# Single substitutions in a minibinder against a Bradyrhizobium phasin domain-containing protein

Target sequence: MTMQMSRRGKEYLETAQSLLRAARTMTDIVVATRLEMLANDYQRRAEKASSVDAARSSARSAGTRYESYP

Starting binder sequence: DEEEEEEDDDRDDKIEILEELIKALASIFTELLVRKKGISKKEAKKAVKPYAKPTTKKAVKVIKDNPGVSLSEVVEPIVKPFYHYFKNYLKKS

Predicted complex (target, then binder):
Amino acid sequence: MTMQMSRRGKEYLETAQSLLRAARTMTDIVVATRLEMLANDYQRRAEKASSVDAARSSARSAGTRYESYP
Amino acid sequence: DEEEEEEDDDRDDKIEILEELIKALASIFTELLVRKKGISKKEAKKAVKPYAKPTTKKAVKVIKDNPGVSLSEVVEPIVKPFYHYFKNYLKKS
């Protein structure tokens, strides 16, 4: 099932990806690890925002979204 | 009351996330200075704040002036210079 990202969820995910890319350029492992931890926090926020949005969308569109079974 | 308001909300979200991010980065580097230089937390904050505050203002201005700018384009250029600045700070003393 394709989950549609909320706008705020997309912003959190972009931030997380930017932090991960920056962490990969760091030569100091402590700094890289701290950036990865921060990125993980933003990723969790993105998933939470998108999960809530998906639940709301599913509730409103429950009668229109269905799969064909053979 | 339509698409224009939606774009304003998007910009506000970017600014909120950016401000939180820079506060988190400032906290990370303040802690690193305390641990690696052995200076007080107060002194570490004095070293970080003059870099962090203008960085926040500049990044917020970019978002306000460029409504379509991705957060990635704003965030990524902040982190590496922040790290480079503190790496040099650690070397000097």

The site on this phasin domain-containing protein was mostly helical. It combined charged target residues (Arg7, Arg8, Glu11, Arg21, Asp28, Arg34, Arg45) with nonpolar and aromatic ones (Tyr12, Leu19, Val31, Leu35, Leu38, Tyr42). The 93-residue binder met it with helices 1 and 3. All structures and binding changes described here were computed, and none was observed experimentally. Each mutant was compared with the parent sequence, meaning the best design up to that point.

## 1. E6M

E6M left predicted affinity about the same. Binder Glu6, early in helix 1, had formed a salt bridge with target Arg7, whereas methionine made no steady target contact. The bridge appeared dispensable, and the starting design remained the parent sequence.

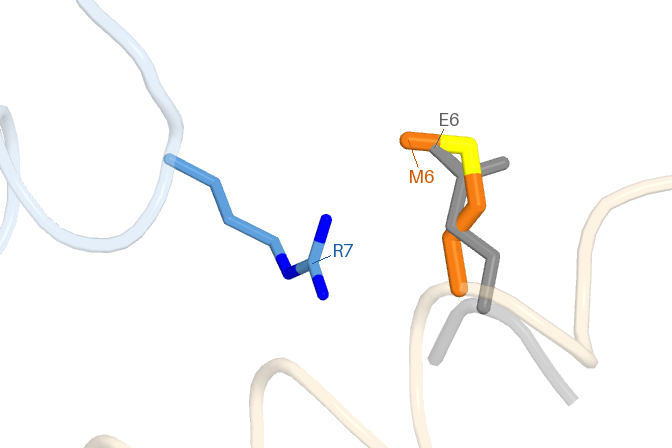
E6M beside target Arg7, with the old side chain in gray, the new one in orange and target residues in blue. Each close-up shows one of several predicted models, with close polar atoms joined by dashes; the description keeps to bonds found in a majority of the models.

## 2. I17Q

The I17Q mutant was predicted to bind about as well as the parent sequence and was not kept. In helix 1, Ile17 had rested against target Glu11 and Tyr12, and the more polar glutamine retained only Tyr12. Binder Glu16 and Leu21 also lost contacts, apparently at little cost.

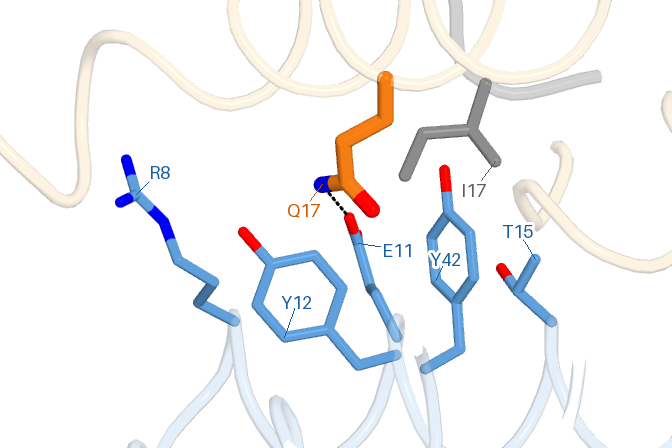
I17Q with target Arg8, Glu11, Tyr12, Thr15 and Tyr42.

## 3. E20M

E20M was expected neither to help nor to hurt, and was set aside. The salt bridge from helix 1 to target Arg45 gave way to methionine packing against target Tyr12, Tyr42 and Arg45. The added nonpolar contact may have offset the lost charge pair.

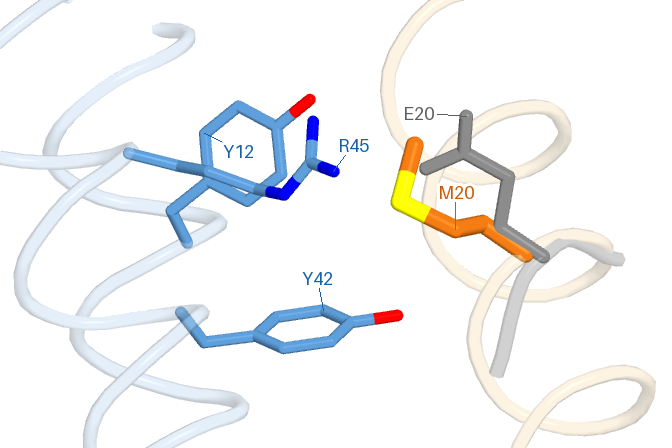
E20M with target Tyr12, Tyr42 and Arg45.

## 4. A24D

Predicted affinity rose with A24D. Ala24, in helix 1, had touched only target Leu38. Aspartate preserved that contact while adding a hydrogen bond to target Tyr42 and a salt bridge to Arg45, and binder Glu20 now engaged target Tyr12. A short acidic side chain probably suited this spot because it could reach both a hydroxyl and a positive charge. This mutant became the parent sequence.

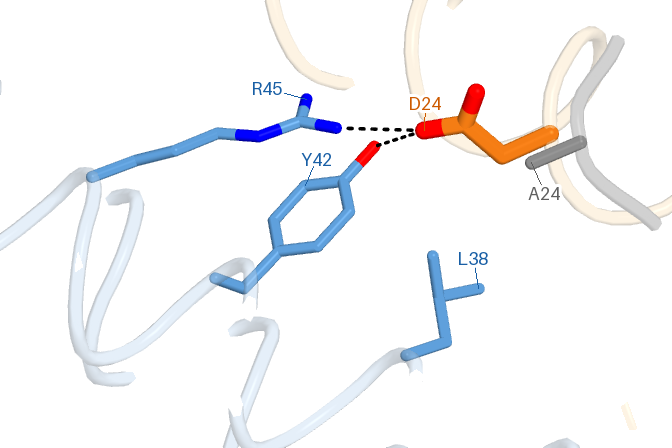
A24D with target Leu38, Tyr42 and Arg45.

## 5. I28L

I28L made no clear difference to predicted binding and was not adopted. Isoleucine in helix 1 had lain against target Arg34 and Leu38, while its isomer leucine held only Arg34. The exact shape of this hydrophobic side chain seemed to matter little.

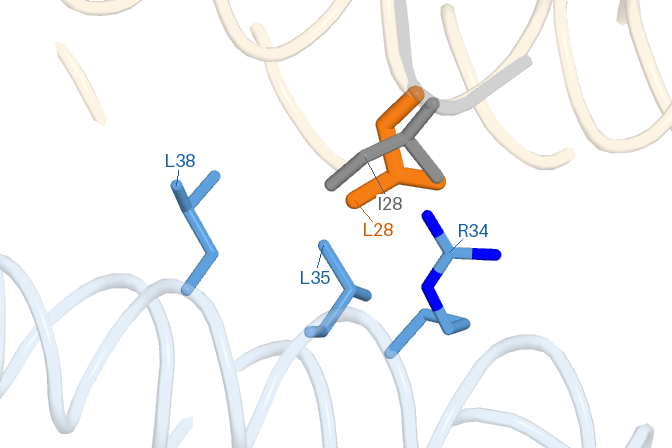
I28L with target Arg34, Leu35 and Leu38.

## 6. L32M

With L32M, predicted affinity held steady. Leu32 of helix 1 had only grazed target Val30, Val31 and Arg34, and the flexible methionine settled against both valines. Closer contact alone was not enough to displace the parent sequence.

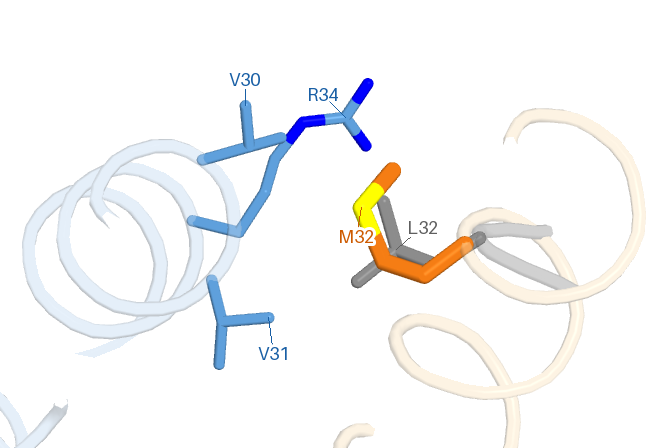
L32M with target Val30, Val31 and Arg34.

## 7. E6F

The E6F substitution was predicted to be neutral and was dropped. Glu6 had no persistent target contact in the current parent sequence, and phenylalanine found none either. As with methionine, a nonpolar side chain at this end of helix 1 seemed to have nothing to settle against.

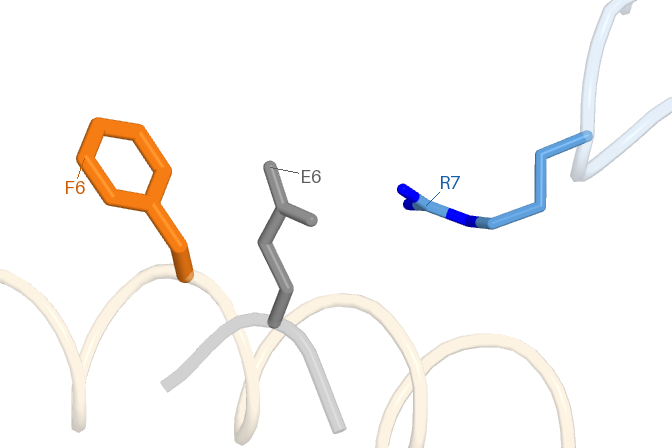
E6F beside target Arg7.

## 8. E76K

E76K barely altered predicted affinity, and the parent sequence stood. Glu76, in helix 3, had contacted target Ser18 and formed a salt bridge with Arg21. Lysine made no lasting contact, and its long side chain may have avoided repulsion by turning away from the arginine.

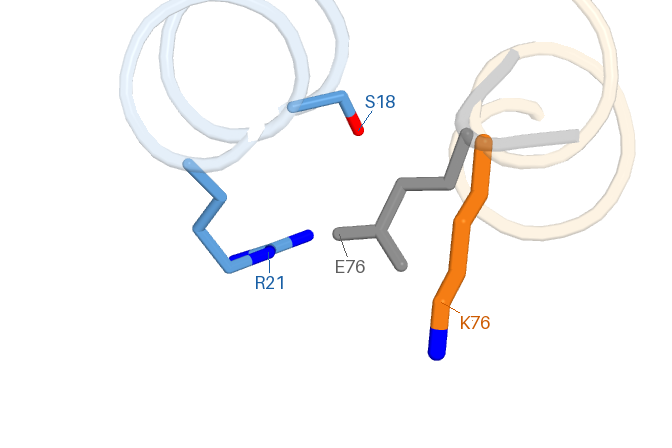
E76K with target Ser18 and Arg21.

## 9. L32F

The L32F mutant was expected to bind much like the parent sequence and was not retained. Phenylalanine replaced leucine's glancing contacts with packing against target Asp28 and Val31, and binder Ser72 and Glu76 gained hydrogen bonds to target Ser18. The ring was accommodated without evident benefit.

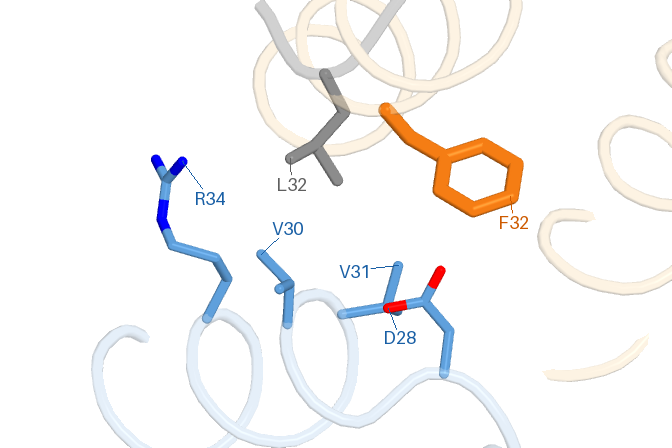
L32F with target Asp28, Val30, Val31 and Arg34.

## 10. K14E

Predicted binding was essentially unchanged by K14E, which was not carried forward. Both lysine and glutamate at this helix 1 position lay against target Glu11, although glutamate brought like charges together. Lysine had formed no salt bridge there, which may explain why the reversal was tolerated.

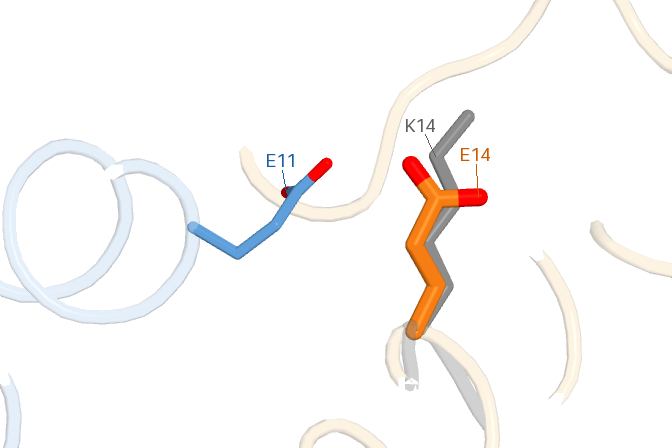
K14E beside target Glu11, with the old binder laid onto the new pose.

## 11. E31Q

E31Q neither raised nor lowered predicted affinity appreciably, so Glu31 stayed. Its salt bridge from helix 1 to target Arg34 became a hydrogen bond in the mutant. A neutral polar partner appeared to serve this arginine about as well as a charged one.

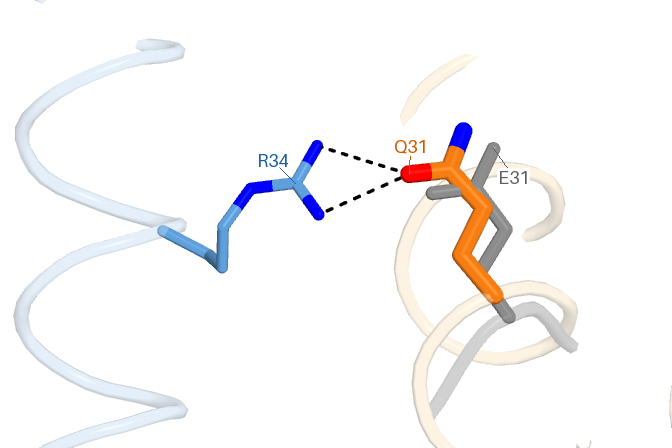
E31Q beside target Arg34.

## 12. F86Y

The F86Y mutant was predicted to bind better. Phe86, in helix 3, had only brushed target Val31, whereas tyrosine packed against it. No hydrogen bond to the target appeared for the new hydroxyl, so better seating of the ring was a plausible cause, even though binder Val79 lost contact with target Leu35. The new parent sequence carried both A24D and F86Y.

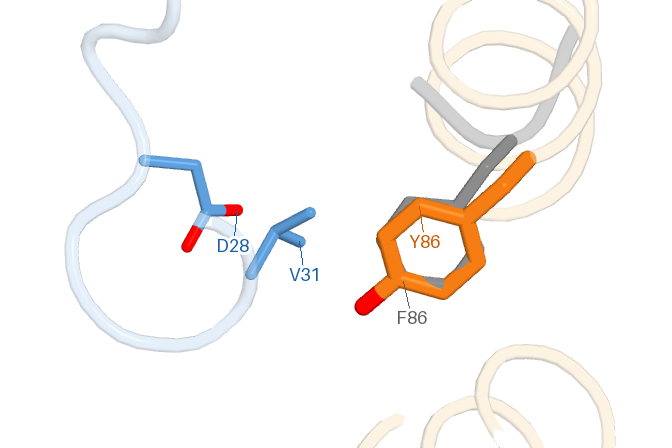
F86Y with target Asp28 and Val31.

## 13. E76I

E76I had no appreciable effect on predicted affinity and was not kept. Isoleucine exchanged the salt bridge with target Arg21 for packing against Ser18 and Arg21. Together with the lysine mutant, this suggested that binder position 76 did not require a negative charge.

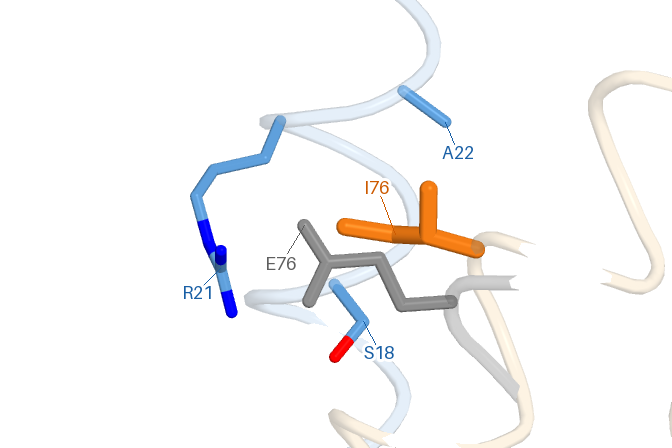
E76I with target Ser18, Arg21 and Ala22.

## 14. L32W

Predicted affinity fell with L32W, and the substitution was rejected. Leu32 by now rested on target Val31. Tryptophan kept that contact and added packing and a hydrogen bond with target Asp28, while binder Tyr83 shifted from Asp28 to Thr27. Since methionine and phenylalanine had been tolerated, albeit before F86Y, the larger indole may have crowded this part of the interface.

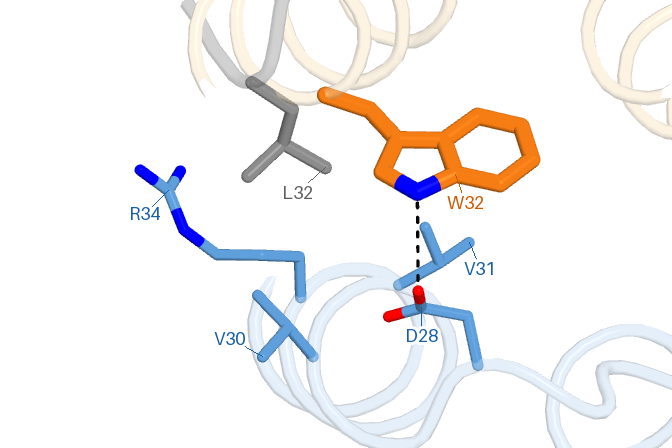
L32W with target Asp28, Val30, Val31 and Arg34.

## 15. I22V

I22V was expected to hurt binding and was discarded. Neither side chain at this helix 1 position made steady contact with the target, yet backbone hydrogen bonds were lost between binder Glu20 and target Tyr42, and from binder Leu71 and Ser72 to target Glu14. The smaller valine may have loosened the internal packing that positioned the binder's helices.

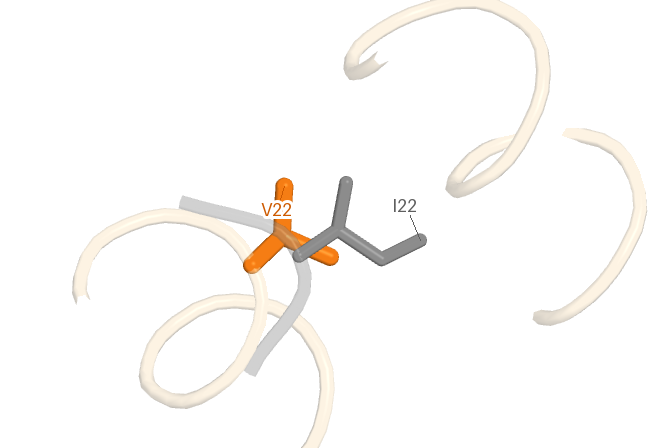
I22V, with no target residue close enough to be drawn.

## 16. F29M

The F29M mutant was predicted to bind worse, so Phe29 stayed. Its ring had projected from helix 1 onto target Val31, a contact that methionine failed to maintain. A broad, rigid ring probably covered the valine better than a flexible chain could.

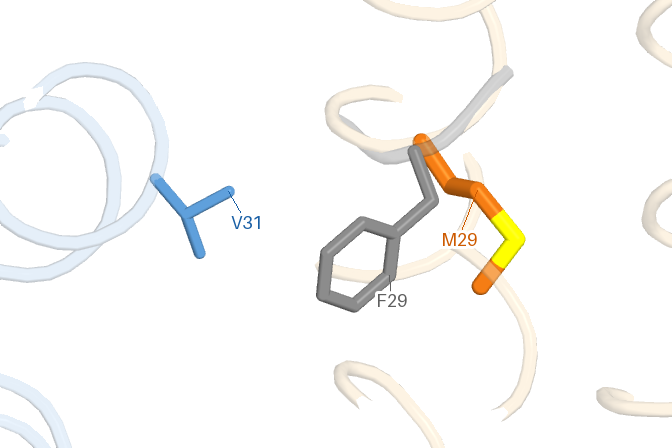
F29M beside target Val31.

## 17. E20P

E20P lowered predicted affinity and was not adopted. Binder Glu20 had packed and hydrogen-bonded with target Tyr12, made a backbone hydrogen bond with Tyr42 and formed a salt bridge with Arg45. Proline merely skimmed Tyr42. Unlike the tolerated methionine, it offered no replacement packing, and lacking a backbone amide hydrogen, it may also have distorted helix 1.

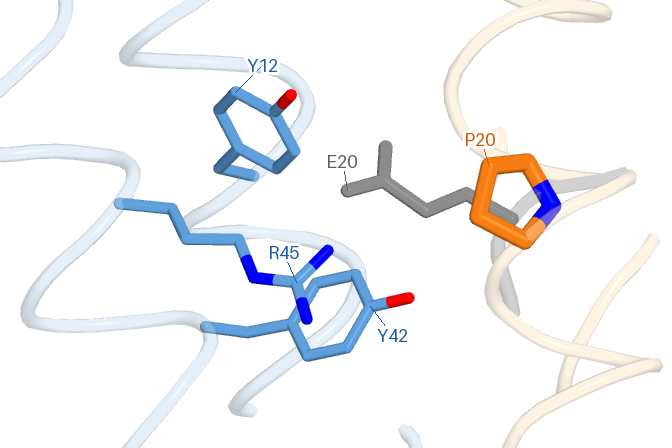
E20P with target Tyr12, Tyr42 and Arg45.

## 18. E16R

Predicted affinity stayed level with E16R, and the parent sequence was retained. Glu16 of helix 1 had formed a salt bridge with target Arg8, whereas arginine made no stable contact. Binder Asp13 also paired with Arg8, perhaps making that bridge redundant.

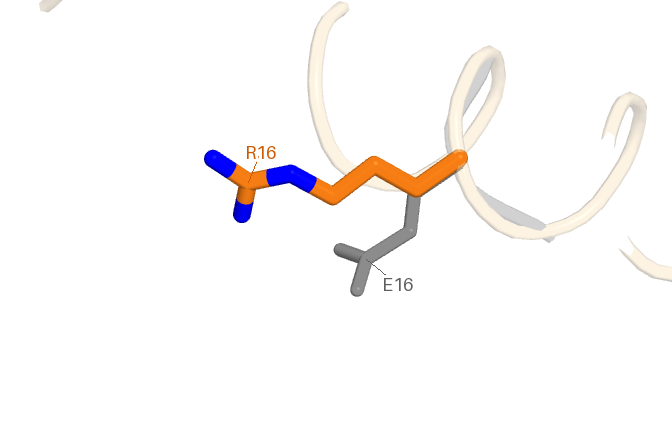
E16R with the old binder laid onto the new pose and no target residue close enough to be drawn.

## The best design and what the target favored

The best design combined A24D and F86Y. It was predicted to bind far better than the starting design, and its interface was modelled with confidence.

Final binder sequence: DEEEEEEDDDRDDKIEILEELIKDLASIFTELLVRKKGISKKEAKKAVKPYAKPTTKKAVKVIKDNPGVSLSEVVEPIVKPFYHYYKNYLKKS

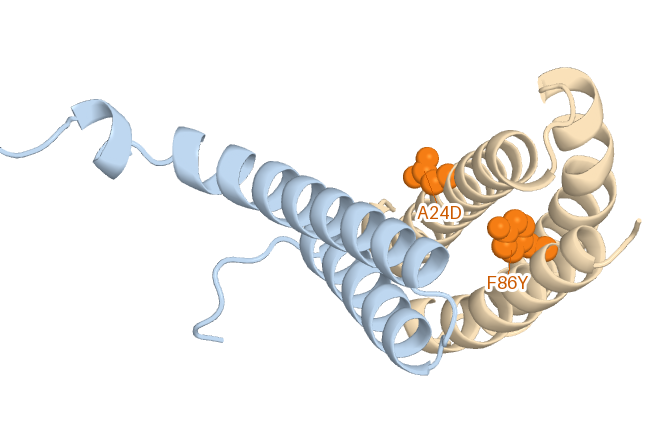
The final complex, with the target in pale blue, the binder in pale orange and the side chains that differ from the start as orange spheres.

The predictions favored attention to two regions. Around target Tyr12, Tyr42 and Arg45, they favored a short acidic side chain at binder position 24 and a long one, glutamate or methionine, at position 20. Around target Val31, they favored aromatic rings, with phenylalanine at binder position 29 and tyrosine at 86, alongside a residue no larger than phenylalanine at 32. Binder Leu21, Leu71, Val75, Val79 and Tyr83 supplied further packing, although their importance was not tested.

Individual salt bridges from binder positions 6, 16, 31 and 76 could be given up with little predicted cost, and extra contacts did not reliably raise predicted affinity. The changes to avoid, according to the predictions, were proline at 20, tryptophan at 32, replacing the ring at 29 with methionine, and shortening Ile22, which appeared to support the interface indirectly.